# Nanobody design against an Asp23/Gls24 family protein

The target was an Asp23/Gls24 family envelope stress response protein from Anaerococcus.

Target sequence: MAREFKYGSVKIANETIETIAKTAAEEINGVVELEELDSKELKKASNISVFEGFVTIDLNLVLRADVNVRKTIKHVQENVKRQVETMTGLLVKRVNVQVNSLKI

Starting nanobody (both chains numbered sequentially): EVQLVESGGGVVQPGGSLRLSCAASGSSISGYNMAWYRQAPGKQRELVALILSKGGKSSADSVKGRFTISRVNAKDTVYLQMNSLRPEDTALYYCYMAKFYPGGVDEYWGQGTLVTVSS

The predicted pose of the binder on its target:
Amino acid sequence: MAREFKYGSVKIANETIETIAKTAAEEINGVVELEELDSKELKKASNISVFEGFVTIDLNLVLRADVNVRKTIKHVQENVKRQVETMTGLLVKRVNVQVNSLKI
Amino acid sequence: EVQLVESGGGVVQPGGSLRLSCAASGSSISGYNMAWYRQAPGKQRELVALILSKGGKSSADSVKGRFTISRVNAKDTVYLQMNSLRPEDTALYYCYMAKFYPGGVDEYWGQGTLVTVSS
């Protein structure tokens, strides 16, 4: 994905990356929106590591019980990577997804 | 055709305020992630603030507490309220919107509105 411009040396806050990642994950059918999460709980639901310009994103999600878990995780990983890279210009090395529970 | 038109830029003294508007035509902004970027002379374009399709918001550390992004989908408009302006906020401010779907992204840029902060 080529970008028309470069992001400068301005720090991209982990909060920004987490905000994009959460929204992108929740767009995928079968991901339970965690509306009860506040900023404290959101921090527990995700972790961002940045090393030498590469971003690793760890997500803890709840999925509906009626979905294909592996396909849903793959779609989450793809969408999170694409949206973070497109909006921030950072390179995402990996999106790790842990499914904490299934909702019936 | 989809177009984004920024307005509200101008010359302001340090400590002053401006409100930027970005009006979309040719498409609803519902379902789009919206953002403001800025580019100062001789500098790279940088993300200022974003507001995602489901309402999640974030802003760059350099403007946190001073700039507030908002959207009114019924008006197809996104705003940037800029308070406590500083000379280093001088830049061309661009509106951006993007809609993500499997296999792609529809993204659009405005032409920019100039903000100058100087005494």
């Amino acid at each position: 994905m080529a970008r028309e411009f470069k992001y400068g040396s301005v720090k991209i806050a982990n909060e920004t990356i987490e905000t994009i990642a959460k929204t992108a994950a929740e767009e995928i059918n079968g991901v339970v929106e965690l509306e009860e999460l506040d900023s404290k709980e959101l921090k527990k639901a995700s972790n961002i590591s940045v090393f030498e310009g590469f971003v690793t994103i760890d997500l803890n999600l709840v999925l509906r019980a009626d979905v294909n878990v592996r396909k849903t995780i793959k779609h989450v990983q793809e969408n999170v990577k694409r949206q973070v890279e497109t909006m921030t210009g950072l390179l995402v090395k990996r999106v790790n997804v842990q499914v904490n529970s299934l909702k019936i | 055709e989809v177009q984004l038109v920024e307005s509200g830029g101008g010359v302001v003294q340090p400590g002053g305020s401006l409100r930027l508007s970005c009006a979309a035509s040719g498409s609803s902004i519902s379902g789009y992630n919206m953002a403001w970027y800025r580019q100062a002379p001789g500098k790279q374009r940088e993300l200022v603030a974003l507001i995602l399709s489901k309402g999640g918001k974030s802003s760059a550390d350099s403007v946190k507490g001073r700039f507030t992004i908002s959207r009114v989908n019924a008006k197809d408009t996104v705003y940037l309220q800029m308070n406590s302006l500083r000379p280093e906020d001088t830049a061309l401010y661009y509106c951006y919107m993007a809609k993500f779907y499997p296999g792609g992204v529809d993204e659009y840029w405005g032409q920019g509105t100039l903000v100058t902060v100087s005494s």

All structures and effects on binding here were computed predictions, not measurements.

## CDR3 and CDR2 against the helices

F100Y changed a CDR3 phenylalanine that lay against the target's Arg82, Gln83, Thr86 and Met87. The mutant was predicted to grip far less firmly than the baseline, the starting nanobody. It had no reliable pose; the added hydroxyl may have been difficult to bury there.

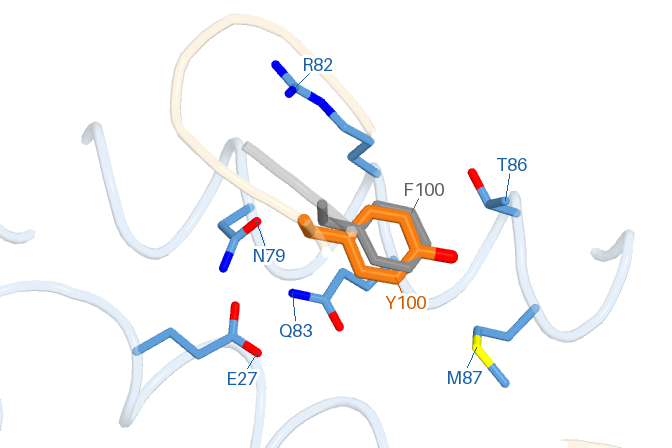
F100Y (old side chain gray, new orange) with target residues in blue, including Arg82, Gln83, Thr86 and Met87. The close-ups each come from a single predicted structure, whose polar contacts are dashed; only those that persist from model to model count as bonds in the text.

S58I replaced a CDR2 serine that touched and hydrogen-bonded to the target's Thr16. The Ile58 form performed far worse than the baseline in prediction. No convincing complex emerged, perhaps because isoleucine added bulk and could not make that bond.

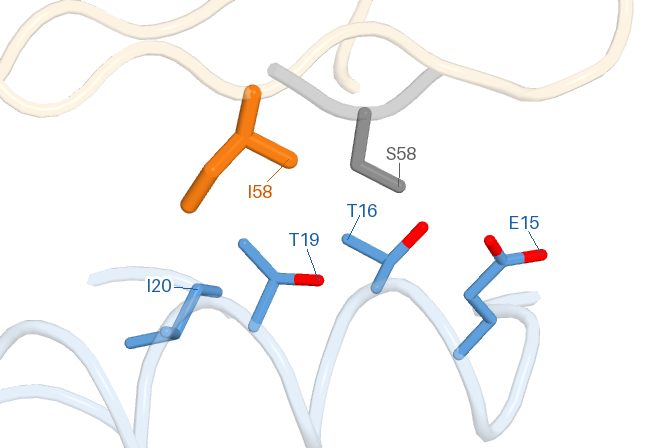
S58I near target Glu15, Thr16, Thr19 and Ile20.

L52F and E107L came together. CDR2's Leu52 rested on target Thr19, Ile20 and Thr23, while CDR3's Glu107 grazed target Arg3 and Thr86. This sequence was predicted to bind much more loosely. Its placement was uncertain, and either change could have been responsible.

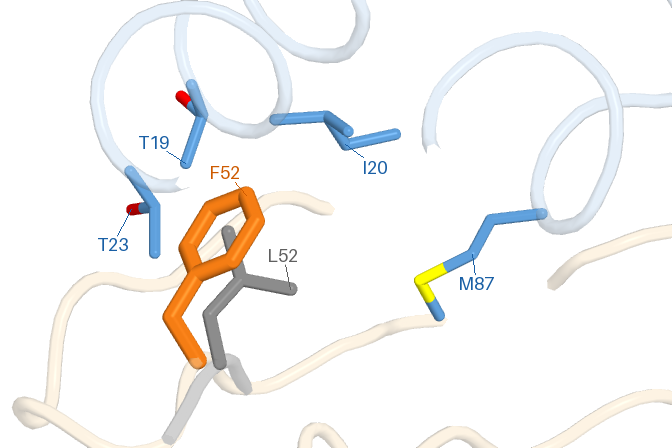
L52F, overlaid on the earlier pose, with target Thr19, Ile20, Thr23 and Met87.

K57Y and S58A altered CDR2's Lys57, which brushed target Thr19, and Ser58, the partner of target Thr16. The pair yielded a weaker predicted grip than the baseline. Tyr57 still only brushed Thr19, and Ala58 touched Thr16 without a hydrogen bond. Losing that bond was a plausible cause, though neither change was isolated.

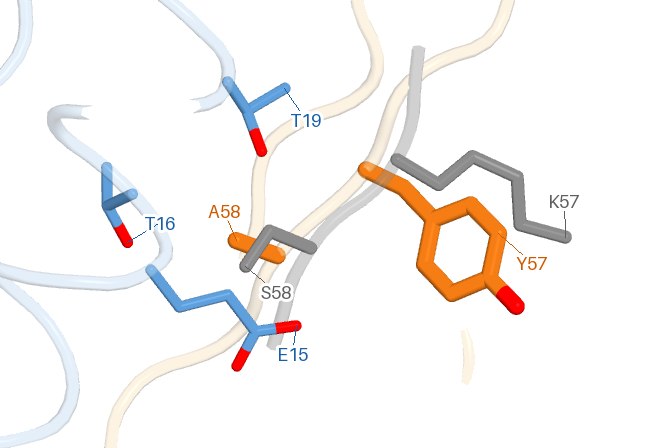
K57Y and S58A near target Glu15, Thr16 and Thr19.

## CDR3 and the Arg82–Met87 patch

P102R replaced a CDR3 proline in marginal contact with target Arg82. The mutant was computed to perform on a par with the baseline and was not kept. Arg102 touched and hydrogen-bonded to target His75, but an exposed bond competes with water and probably added little.

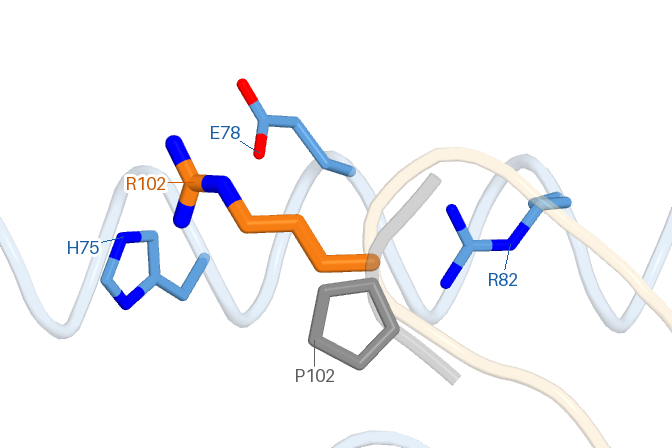
P102R with target His75, Glu78 and Arg82.

S59M and Y96V changed CDR2's Ser59, which skimmed target Thr16, and CDR3's Tyr96, which leaned on target Met87. The sequence carrying both was predicted to bind far more loosely. Without a dependable pose, the cost of a larger residue at 59 could not be separated from that of a smaller one at 96.

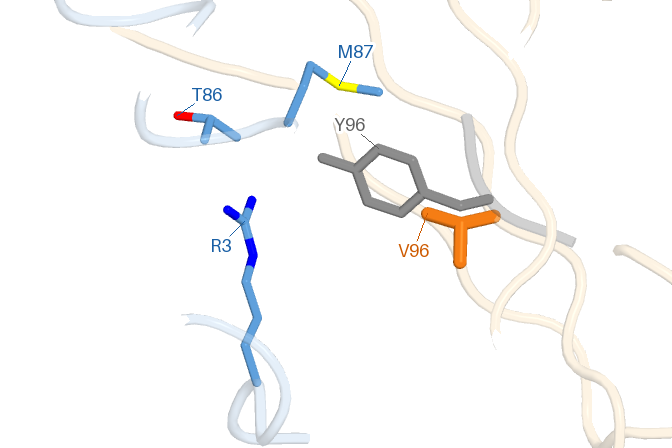
Y96V with target Arg3, Thr86 and Met87.

## CDR2 along the Thr16–Glu27 helix

L52H and K54Y replaced the binder's Leu52, seated on target Thr19, Ile20 and Thr23, and Lys54, salt-bridged to target Glu33. The modelled grip was much weaker than the baseline's. No trustworthy pose was found. A polar ring on a largely nonpolar patch and the loss of a charge pair were both possible causes.

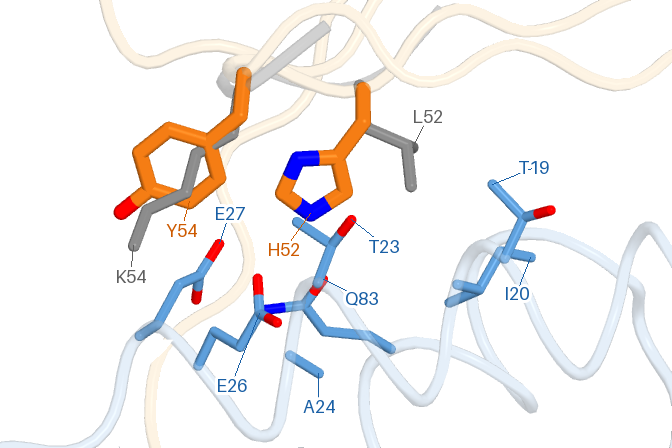
L52H and K54Y, overlaid on the earlier pose, with target residues including Thr19, Ile20, Thr23 and Glu27.

S58V was combined with P102R, changing the binder's serine on target Thr16 and its proline near target Arg82. This form performed far worse in prediction and had no settled pose. Since P102R alone had been neutral, the likelier cause was Val58, branched and lacking a hydroxyl.

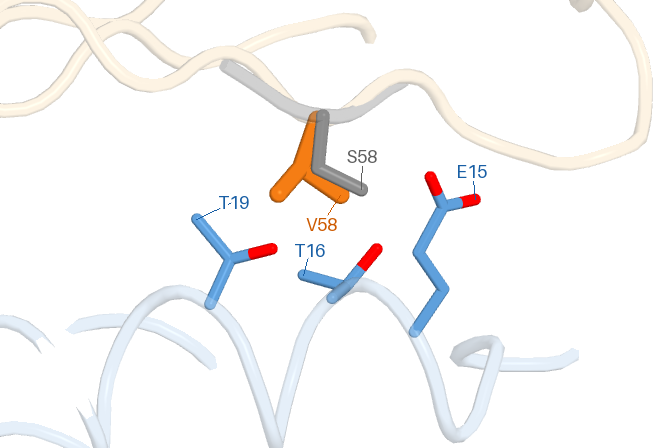
S58V, overlaid on the earlier pose, with target Glu15, Thr16 and Thr19.

L52F alone enlarged the binder's leucine on target Thr19, Ile20 and Thr23. The mutant was predicted to bind much more loosely. It too could not be placed reliably, so this change was damaging even without E107L. The rigid ring probably fitted the helix surface poorly.

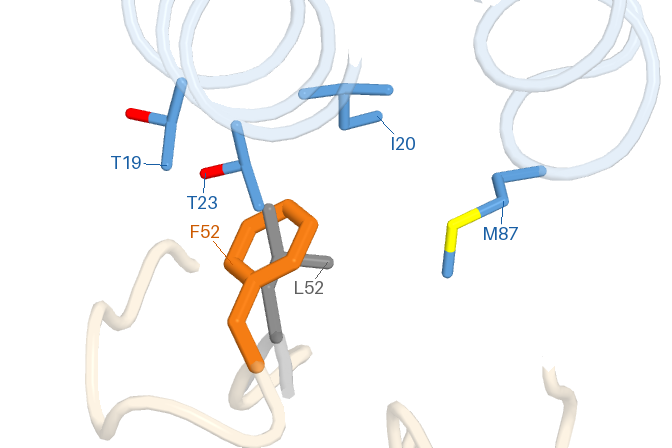
L52F with target Thr19, Ile20, Thr23 and Met87.

S53R lengthened a CDR2 serine that scarcely reached target Thr23 and Glu27. It yielded a firmer predicted grip and became the baseline. Arg53 lay against Glu27 and formed a salt bridge with it, while the binder's Leu50 gained contact with target Thr16. A long, positive side chain apparently suited this acidic stretch.

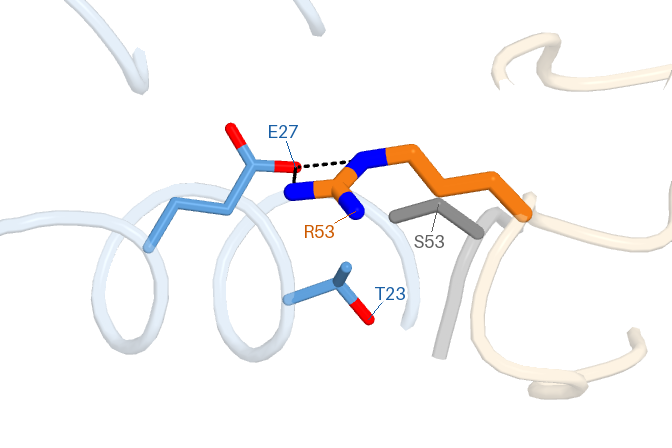
S53R with target Thr23 and Glu27.

S58D put a negative charge in place of the binder's hydroxyl at target Thr16. The Asp58 form was computed to perform far worse than the new baseline. No credible pose resulted; aspartate may have been costly to strip of water and repelled by target Glu15.

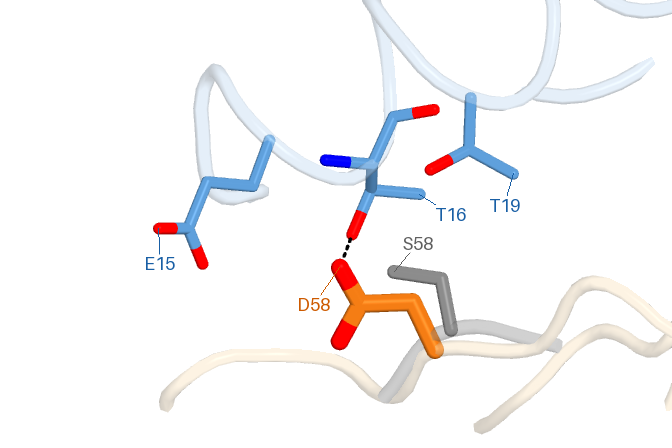
S58D near target Glu15, Thr16 and Thr19.

G56R and V105A changed CDR2's Gly56 and CDR3's Val105, which made only glancing contact with target Thr19 and Thr86, respectively. The sequence was predicted to bind more tightly, and both changes entered the baseline. Arg56 lay on target Thr19, hydrogen-bonded to Thr23 and salt-bridged to Glu26, while Ala105 remained peripheral. The binder's framework Gln44 also touched target Lys11, and Arg45 and Leu47 made backbone hydrogen bonds with it. The contacts pointed to Arg56, although neither change was tested alone.

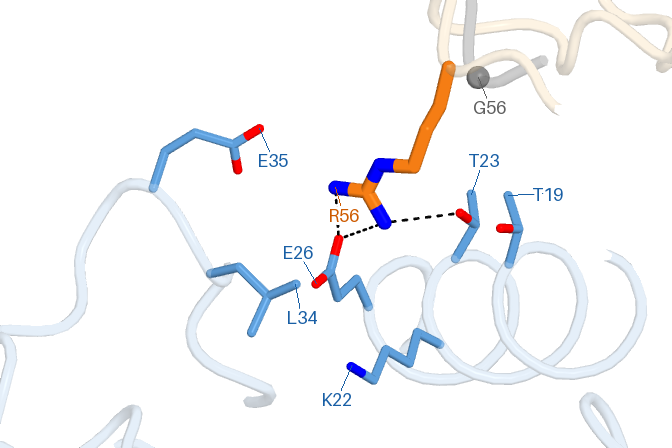
G56R with target residues including Thr19, Thr23 and Glu26.

R56K exchanged the binder's new arginine, which touched target Thr19, Thr23 and Glu26, for lysine. The predicted grip was about as firm, and the baseline retained arginine. Lys56 preserved only the Glu26 salt bridge, suggesting that charge mattered more than the other contacts.

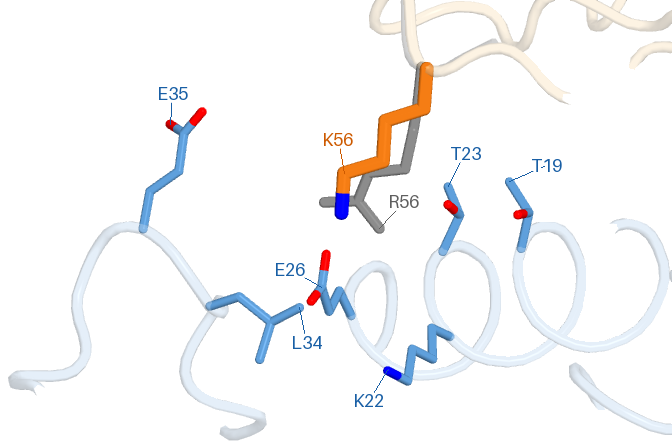
R56K with target residues including Thr19, Thr23 and Glu26.

## The loops and the framework edge

Y101Q replaced a CDR3 tyrosine with a backbone hydrogen bond to target Arg82. This form performed worse than the baseline in prediction. The bond survived and the binder's Leu50 gained contact with target Met87, but Gln44, Arg45 and Leu47 lost their contacts with target Lys11. The local contacts did not explain the decline; the ring may have steadied the loop.

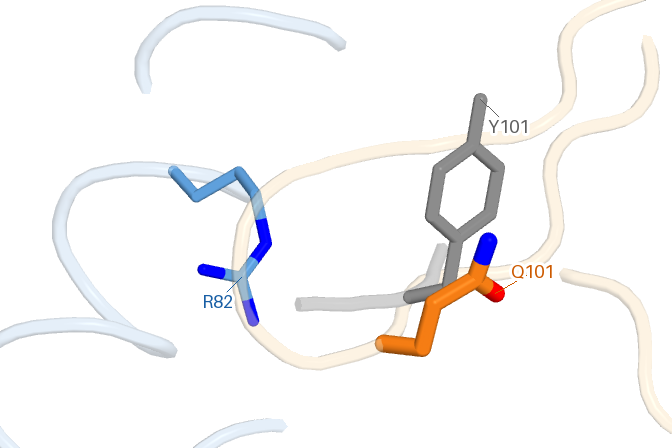
Y101Q with target Arg82.

S58V and G104P were paired. In this baseline, the binder's Ser58 hydrogen-bonded to target Glu15 and Thr16 and touched Thr19, while CDR3's Gly104 grazed target Arg82. The sequence was predicted to bind far more loosely. Val58 touched both threonines but made neither bond, and Pro104 stayed marginal. The pose shifted, with Leu50 meeting target Met87 and framework contacts with target Lys11 disappearing. This fitted a need for serine at 58, though proline may have contributed.

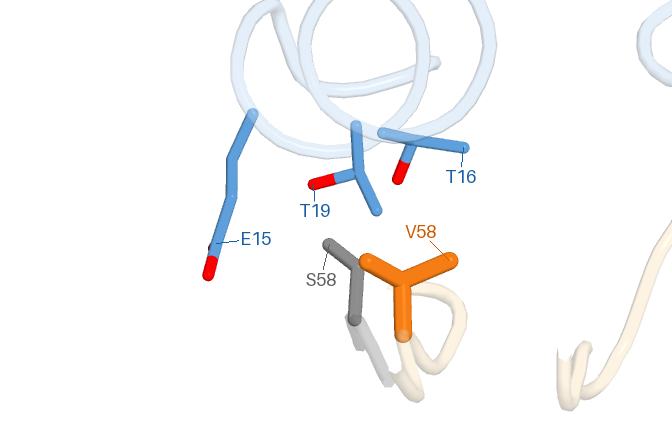
S58V near target Glu15, Thr16 and Thr19.

Y96T shortened the CDR3 tyrosine resting on target Met87. The modelled grip matched the baseline's, and the change was not adopted. Thr96 made no consistent target contact, so the ring seemed dispensable here. That cast some suspicion on S59M in the earlier pair, though valine and that baseline were different.

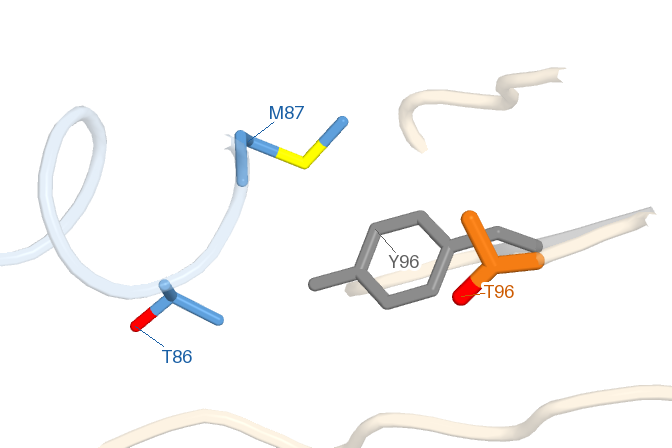
Y96T with target Thr86 and Met87.

L52A trimmed the binder's leucine, now lying on target Thr19 and Thr23. The Ala52 form was computed to perform far worse than the baseline. Alanine reached only Thr23, and the pose moved. The binder's Leu50 met target Thr19, Asn33 lost target Gln83 and Met87, and Gln44 lost target Lys11. With phenylalanine also disfavored, the site appeared to need leucine's size and shape.

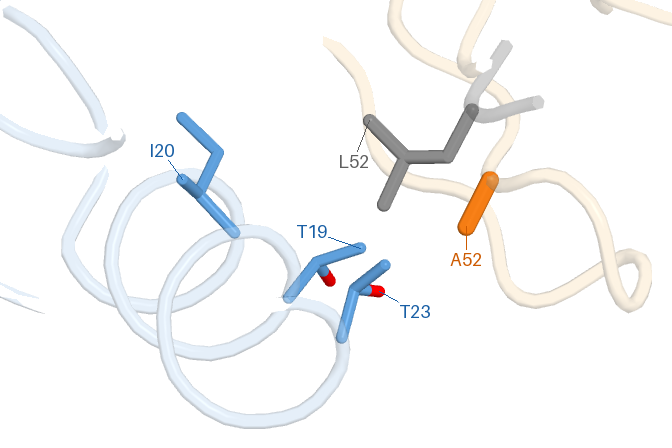
L52A with target Thr19, Ile20 and Thr23.

G55D replaced a CDR2 glycine that had no lasting target contact. The sequence was predicted to bind more tightly and became the baseline. Asp55 made no lasting contact either, but the binder's Leu50, Leu52 and Arg53 gained contact with target Met87, Ile20 and Thr23, respectively. Framework contacts with target Lys11 were lost. The benefit was presumably indirect, perhaps through the shape of the loop.

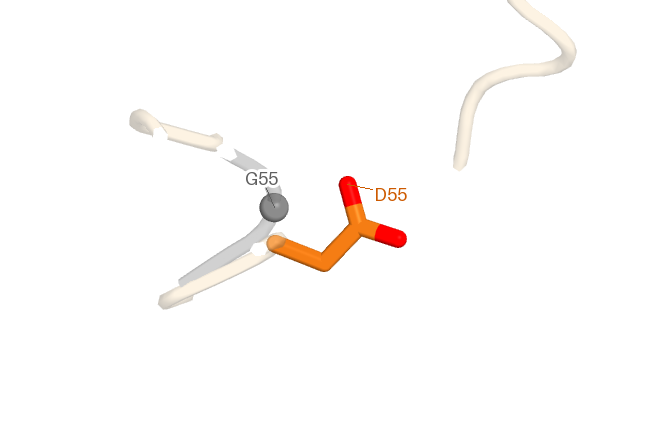
G55D, with no target residue near enough to be shown.

## What the target wants from a binder

The best design carried S53R, G55D, G56R and V105A. It had a confidently modelled interface and was predicted to bind far better than the starting nanobody.

Final sequence: EVQLVESGGGVVQPGGSLRLSCAASGSSISGYNMAWYRQAPGKQRELVALILRKDRKSSADSVKGRFTISRVNAKDTVYLQMNSLRPEDTALYYCYMAKFYPGGADEYWGQGTLVTVSS

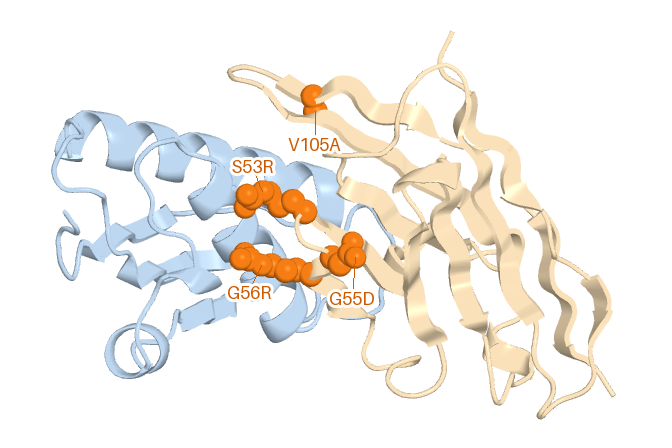
The final complex, with the target pale blue, the binder pale orange and the changed side chains as orange spheres.

The predictions favored a closely fitted nonpolar center: binder Leu52 on target Thr19, Ile20, Thr23 and Met87, and binder Phe100 on the Arg82–Met87 patch. Binder Leu50, Asn33 and Tyr37 also met Met87 but were never varied. Binder position 58 favored serine, small and able to hydrogen-bond to target Glu15 and Thr16, and position 101 favored tyrosine over glutamine.

Beside that center, the predictions favored positive charge. Binder Arg53, Lys54 and Arg56 together engaged target Glu26, Glu27, Glu33 and Glu35, and lysine served about equally at 56. Aspartate was preferred to glycine at binder position 55, off the contact surface. Positions 96 and 102 each tolerated a substitution, and the framework contacts with target Lys11 did not track the outcome consistently.

The changes to avoid, by these predictions, were enlarging or shrinking the binder's Leu52, adding a hydroxyl to Phe100, and putting a branched or acidic side chain at 58.